Student: How does a small helical binder grip a surface that mixes a little nonpolar area with many charged side chains? The target is a bacterial RNase H type-1 domain-containing protein: MQTKQNHKIIIYTDGGARGNPGPAAIGAVIGDPSNKLGASKTYAETIGKTTNNVAEYKAVIMAIKKAEELFGKAKAKETEIEIRSDSELLVKQQKGEYKIKEESLKKLSAEIGVLKQNFKEISFVAIRREKNKEADKLVNQALDA

The starting binder is: SLEDVERLERNINSLLMAFEYFFEEYIKARKAGDEEEARALKKLLMKIVIMIIGNVIELEKEKREYAAELAQQ

Folding the sequences together gives this model.
């Protein structure tokens, strides 16, 4: 059965803690620029006390899992995901440019490695914090709730 | 394409790193007598191996196609 050209989805993620470590939350904005409705899906949750870097990684994991749930397994295998994060460390680590030394981040990176196989491709792009306002707002709202 | 070769190589490396991590966790679970955790980790490790094999097969096909394209130029 022939399929259409690859479907590409842009996802903004953010994770943060108040204190490092401190109470933390994660947020994700899953958009489909080619979607006729143009509506994005947003997700946010608290994750307890942890570090900023762990929160950033958990935000990516949540976003990938929610995207698979939204599209279904068959559609996900045809979908390219671009994760946009304001964590330069996370992006460089996921691109293989930086080594991951902390055990907790190694675990989360291993989980991402497995999750990536559910999609045609998952890529990572570092963006400025000013470009990540909606995801940041979700994190702060979760923490303030 | 060369981009596809490089992507597949990154995927394989990510899966190897995931395998290494979860294998150590599996050994720890076995030593602790945590049979439920050990069983779950064994299942995950087998899934990772299958994913690695699939990526390696695709990588070899992509390398052959790229080499054939260069030979035709």
């Amino acid at each position: 059965m022939q399929t259409k050209q690859n479907h590409k989805i842009i996802i903004y993620t953010d994770g943060g803690a108040r204190g490092n470590p401190g109470p933390a939350a994660i947020g994700a904005v899953i958009g489909d620029p080619s979607n006729k409705l143009g509506a994005s899906k947003t997700y946010a949750e608290t994750i307890g006390k942890t570090t900023n870097n762990v929160a950033e990684y958990k935000a990516v994991i949540m976003a990938i899992k929610k995207a698979e749930e939204l599209f279904g397994k068959a559609k996900a295998k045809e979908t390219e995901i671009e994760i946009r994060s304001d964590s330069e460390l996370l992006v460089k680590q996921q691109k293989g440019e930086y080594k991951i030394k902390e055990e907790s981040l190694k675990k989360l990176s291993a989980e991402i490695g497995v999750l990536k196989q559910n999609f045609k491709e998952i890529s990572f792009v570092a963006i400025r914090r000013e470009k990540n306002k909606e995801a940041d707002k979700l994190v702060n709202q979760a923490l303030d709730a | 394409s060369l981009e596809d070769v490089e992507r597949l190589e990154r995927n394989i490396n990510s899966l190897l790193m995931a395998f290494e991590y979860f294998f150590e966790e599996y050994i720890k679970a076995r030593k602790a007598g945590d049979e439920e955790e050990a069983r779950a980790l064994k299942k995950l490790l087998m899934k990772i191996v299958i994913m690695i094999i699939g990526n390696v097969i695709e990588l070899e096909k992509e390398k052959r196609e790229y080499a054939a394209e260069l030979a035709q130029q």

Tutor: It has to cover the nonpolar area without stranding charges. Here the target offers Ala110, Gly113 and Val114 on a helix, amid lysines, glutamates and Gln117, with Glu121 on a strand nearby. The structures and the effect of every change are inferred from a computer model, not measured. Each round alters the best binder so far, the parent.

Student: We begin with L15R and M51E. Leu15, on the binder's first helix, rests against target Gln117; Met51, on the second, lies against target Val114 and Gln117.

Tutor: The pair is expected to reduce affinity greatly, and the parent stays. No reliable complex emerges. Putting charges where nonpolar side chains cover the target probably costs too much hydration.

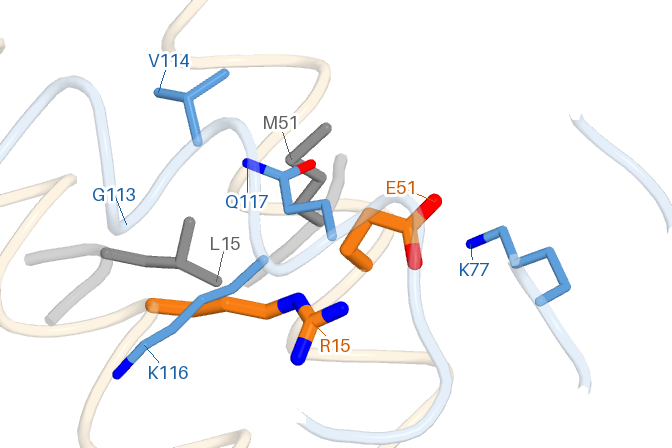
L15R and M51E near target Val114 and Gln117, with old side chains gray, new ones orange and target residues blue. Only one of the repeated predictions is pictured each time, with dashes for its possible hydrogen bonds; only those that persist from model to model count as bonds in the text.

Student: Next are Y21V and M46R. Tyr21, on the first helix, touches target Lys106, Lys107 and Ala110; Met46, on the second, has no consistent contact.

Tutor: This ranks better and becomes the parent. Val21 keeps target Lys107 and Ala110, and binder Phe22 now also reaches target Glu111. Arg46 stays off the interface. A compact side chain at 21 may let the helix settle better, though the two changes aren't separated.

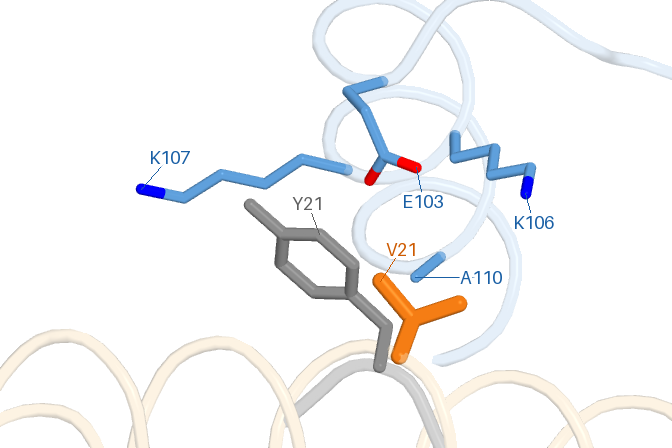
Y21V beside target Lys106, Lys107 and Ala110.

Student: What about F22M and E25L? Phe22 covers target Ala110 and Glu111, and Glu25, a turn along, leans on target Lys107.

Tutor: They come out behind in the prediction and are dropped. Met22 holds only target Ala110, while Leu25 still meets target Lys107. Losing a broad ring, or a negative charge beside that lysine, could explain it.

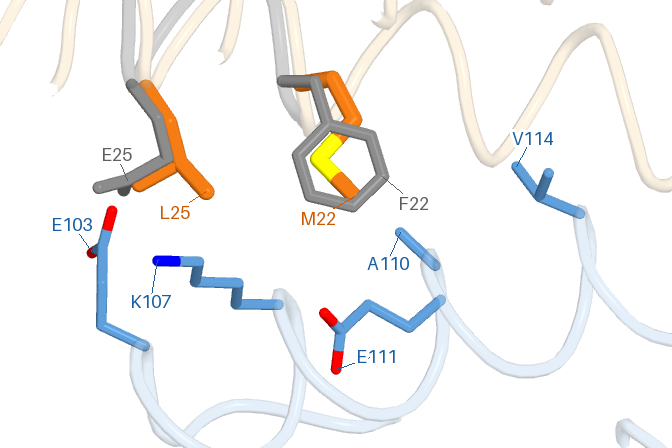
F22M and E25L near target Lys107, Ala110 and Glu111.

Student: And R10H with M51I? Arg10, on the first helix, forms a salt bridge with target Glu121; Met51 spans target Val114 and Gln117.

Tutor: The pair ranks worse, so the parent stands. His10 loses the bridge and only grazes the target, Ile51 misses target Val114, and binder Phe22 leaves target Glu111. Both replacements are shorter, and histidine is mostly neutral, so reach and charge may both matter.

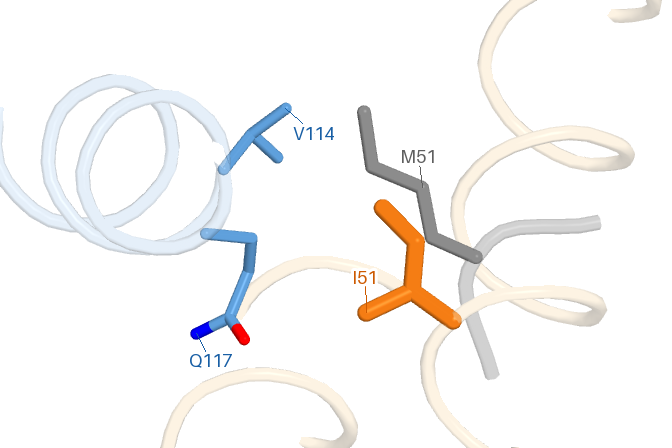
M51I beside target Val114 and Gln117.

Student: Then L15Y and E25V, where the old residues meet target Gln117 and Lys107, respectively?

Tutor: These are predicted to be very harmful and aren't kept. The model can't place the binder with confidence. Tyrosine may crowd leucine's space, while valine removes a charge and suits helices poorly.

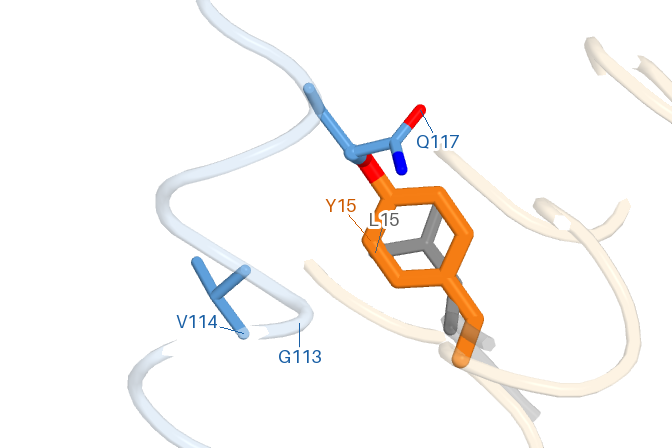
L15Y near target Gly113, Val114 and Gln117.

Student: Now A18G and M51Q. Ala18, on the first helix, sits against target Ala110, and Met51 against target Val114 and Gln117.

Tutor: This is expected to reduce affinity, and the parent remains. Gly18 hardly reaches target Ala110. Gln51 keeps methionine's partners and adds a hydrogen bond to the backbone of target Val114. That bond may not repay burying a polar group, or glycine may cost packing and helix stability.

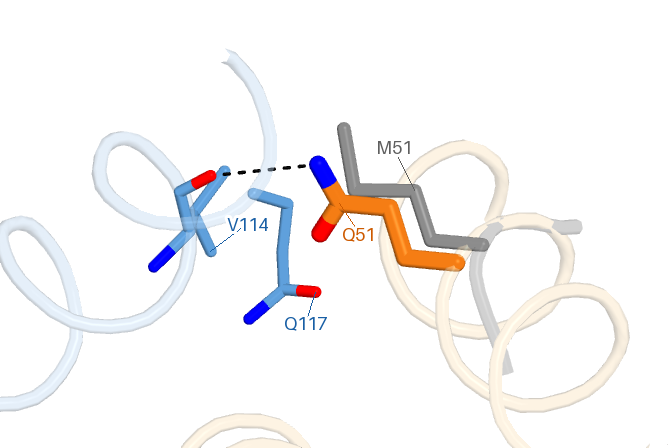
M51Q beside target Val114 and Gln117.

Student: What of R7Q and A18V? Arg7, early in the first helix, just brushes target Lys120 and Glu121; Ala18 meets target Ala110.

Tutor: They rank far worse and are discarded, with no dependable binding arrangement. Since Arg7 is peripheral, I suspect valine's branches are too bulky where the helices come close.

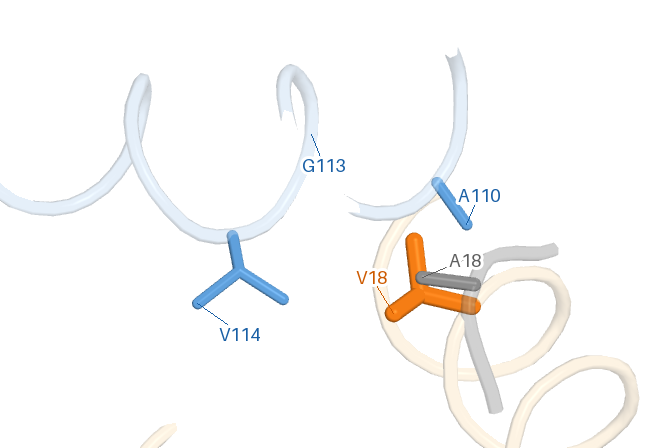
A18V near target Ala110, Gly113 and Val114.

Student: And N11H with A18L? Asn11, on the first helix, lies against target Gln117, and Ala18 against target Ala110.

Tutor: These fall far behind in the prediction, leaving the parent in place. Again the docking is uncertain. Together with the glycine and valine results, this suggests room for just a methyl group at 18, though His11 may share the blame.

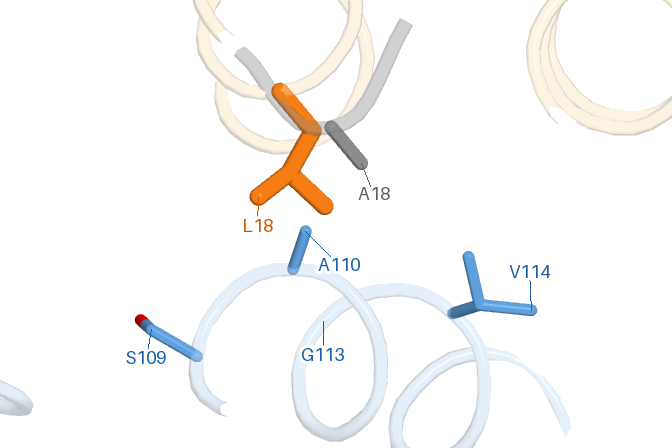
A18L near target Ala110, Gly113 and Val114.

Student: Next come I50T and V56I, on the second helix, where neither old residue regularly touches the target.

Tutor: They are predicted to be harmless but bring no gain, so the parent stays. Neither new residue engages the target, which probably explains it. Binder Val21 picks up target Lys106, while binder Phe22 lets go of target Glu111.

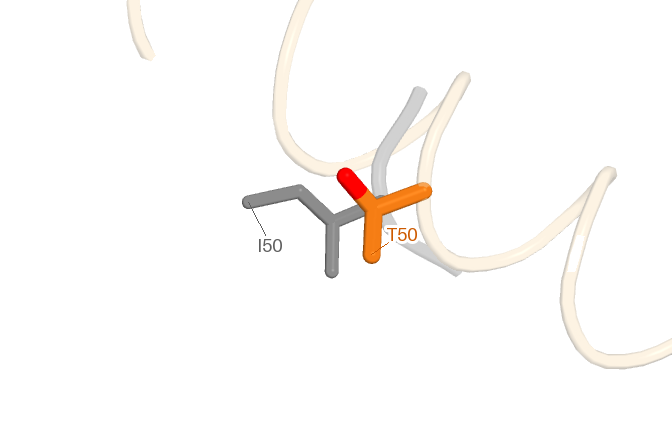
I50T, with no target residue close enough to be drawn.

Student: How about K28E and M51K? Lys28, late in the first helix, has no lasting contact; Met51 covers target Val114 and Gln117.

Tutor: The result ranks worse and is set aside. Glu28 makes no contact either, and Lys51 keeps target Gln117 but loses Val114. Across these substitutions, position 51 seems to favor a long, uncharged, nonpolar side chain.

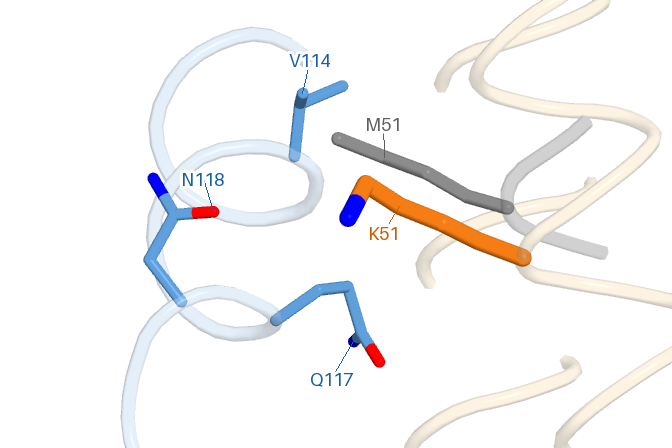
M51K near target Val114, Gln117 and Asn118.

Student: Then V21Q and E37D? Val21 touches target Lys107 and Ala110, while Glu37, on the second helix, is off the interface.

Tutor: These are expected to reduce affinity sharply and aren't carried forward. Gln21 trades target Lys107 for Lys106, binder Phe22 loses target Glu111, and Asp37 stays clear. Glutamine, like the original tyrosine, is longer and polar-tipped, so a compact nonpolar group probably fits best.

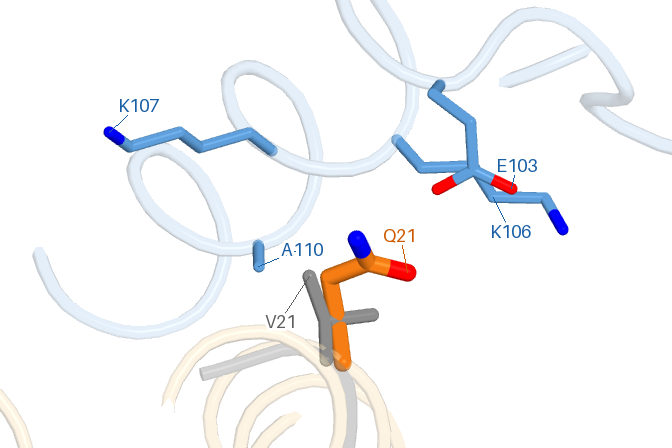
V21Q beside target Lys106, Lys107 and Ala110.

Student: What about R7L and F22Y? Arg7 skims target Lys120 and Glu121; Phe22 lies on target Ala110 and Glu111.

Tutor: They rank about level with the parent, which stays. Leu7 meets target Glu121, Tyr22 retains only target Ala110, and binder Ser14 gains a hydrogen bond to target Lys116. Methionine also lost that Glu111 contact in a round that fared worse, so the ring itself may matter more.

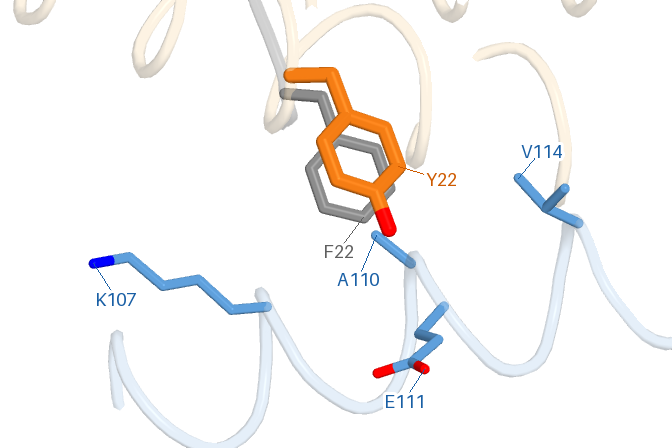
F22Y near target Ala110 and Glu111.

Student: Now S14D and R30K, both on the first helix. Ser14 only lightly touches target Lys116, and Arg30 has no steady partner on the target.

Tutor: The pair is expected to enhance affinity and becomes the parent. Asp14 forms a salt bridge with target Lys116, while Lys30 stays away from the interface. The new charge pairing is the likely reason, although it isn't tested alone.

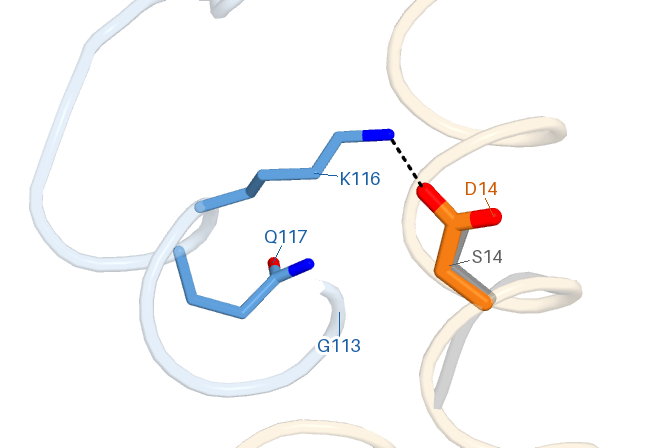
S14D beside target Gly113, Lys116 and Gln117.

Student: And R7W with D14L? Arg7 grazes target Lys120, and Asp14 pairs with target Lys116.

Tutor: This comes out far behind in the prediction and is dropped. Trp7 and Leu14 make only glancing contacts. The bridge to target Lys116 disappears, as does binder Arg10's to target Glu121, though binder Asn11 now hydrogen-bonds to target Gln117. Losing those charge pairs probably outweighs that bond.

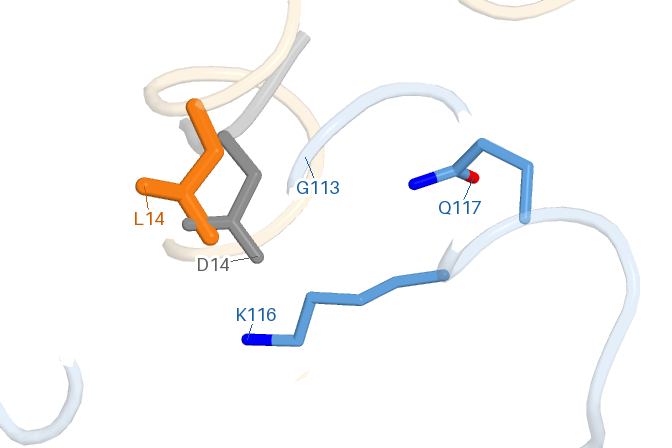
D14L beside target Gly113, Lys116 and Gln117.

Student: Next, L15F and F22M. Leu15 sits against target Gln117, and Phe22 against target Ala110 and Glu111.

Tutor: They are predicted to be very harmful, so the parent holds. No convincing complex forms in the model. Met22 appeared earlier with a milder loss, which suggests that a ring at 15 adds crowding.

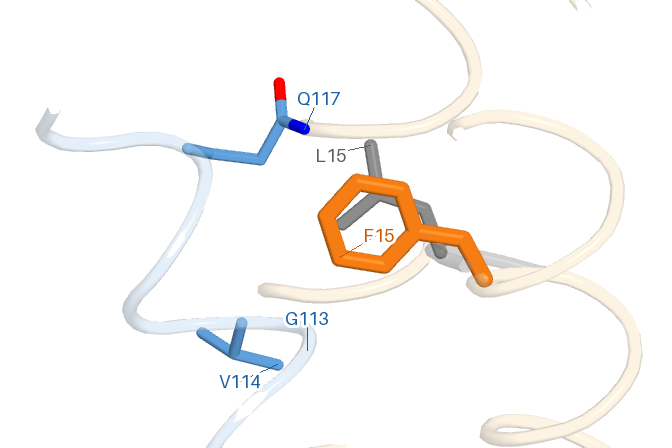
L15F near target Gly113, Val114 and Gln117.

Student: What about D14K and A18L, replacing the partners of target Lys116 and Ala110, respectively?

Tutor: The design ranks far worse and is rejected; its position on the target is unresolved. Lys14 would face a like charge, and Leu18 probably crowds the helix contact. Either could suffice.

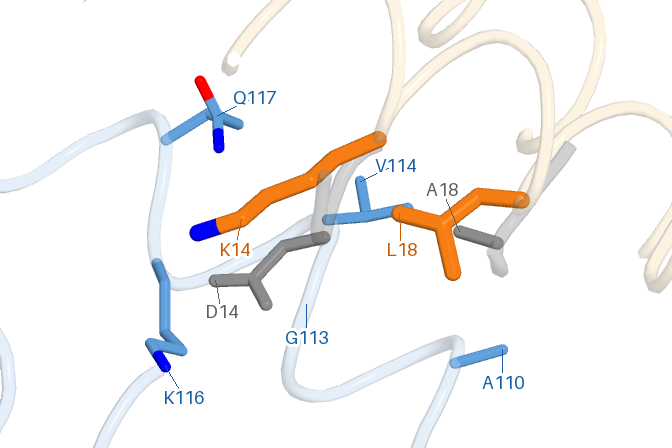
D14K and A18L near target Ala110, Gly113 and Lys116.

Student: Then D14E and L15M? Asp14 bridges to target Lys116, and Leu15 contacts target Gln117.

Tutor: These are expected to reduce affinity greatly, and the parent stays. Glu14 and Met15 keep those same contacts, but binder Asn55, on the second helix, loses its hydrogen bond to target Gln117. Longer side chains may disturb the fit, though the contacts don't fully explain so large a drop.

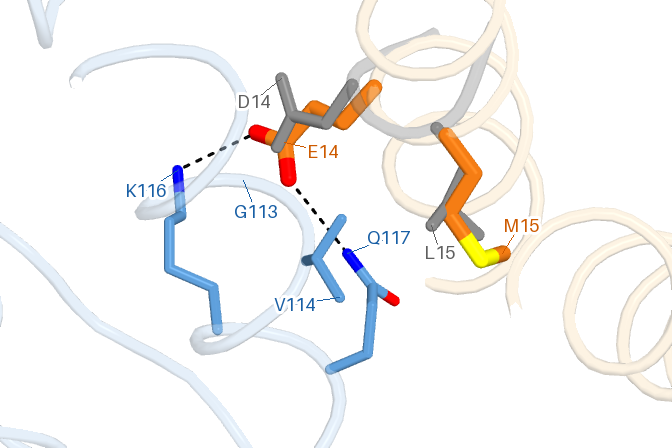
D14E and L15M near target Val114, Lys116 and Gln117.

Student: And F22Y with L44K? Phe22 covers target Ala110 and Glu111; Leu44, on the second helix, scarcely reaches target Val114.

Tutor: The prediction is essentially unchanged, and the parent is retained. Tyr22 again keeps only target Ala110, Lys44 has no consistent contact, and binder Glu25 lies near the like charge of target Glu103. Either ring seems acceptable at 22, and Leu44 probably contributes little.

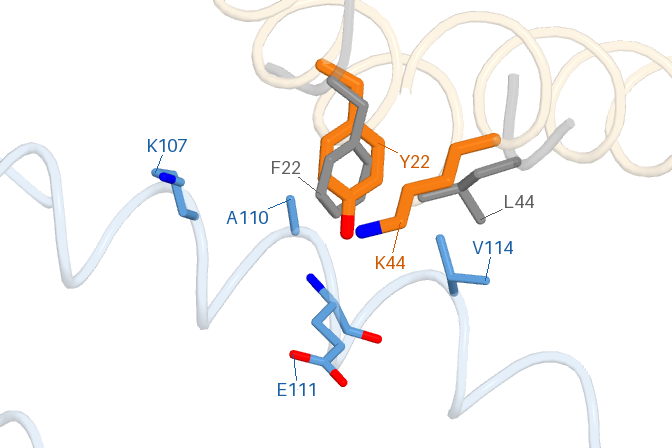
F22Y and L44K near target Ala110, Glu111 and Val114.

Student: Which design is best overall?

Tutor: The one carrying Y21V, M46R, S14D and R30K, which ranks far better than the start and has a confidently predicted interface: SLEDVERLERNINDLLMAFEVFFEEYIKAKKAGDEEEARALKKLLRKIVIMIIGNVIELEKEKREYAAELAQQ

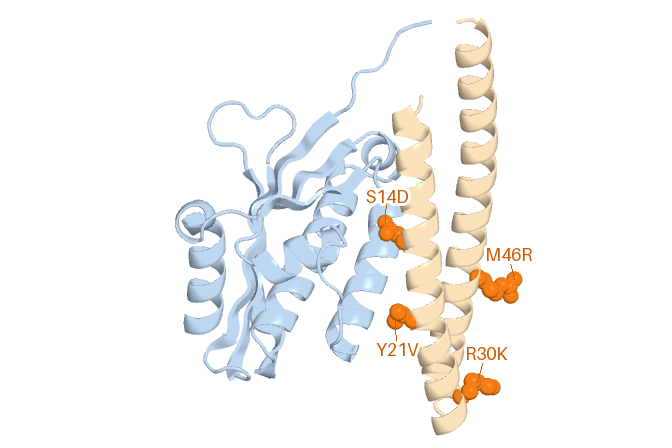
The final complex, with the target pale blue, the binder pale orange and side chains that differ from the start as orange spheres.

Student: So what does this target want from a binder?

Tutor: The predictions favor a snug nonpolar center, though paired changes leave individual credit uncertain. Around target Ala110, the binder does best with tiny Ala18, compact Val21 and an aromatic ring at 22. Binder Ile48 and the long, nonpolar Met51 cover target Val114. Target Gln117 is surrounded by binder Asn11, Leu15 and Met51, with a hydrogen bond from Asn55.

At the rim, they favor opposite charges: binder Arg10 with target Glu121, the short Asp14 with target Lys116, and Glu25 with target Lys107. Binder Glu24 remains near target Glu103, an untested possible repulsion.

They disfavor replacing Leu15, even with methionine, and making position 18 larger or smaller. Also avoid a long polar side chain at 21, charge or shortened reach at 51, and breaking the rim's salt bridges.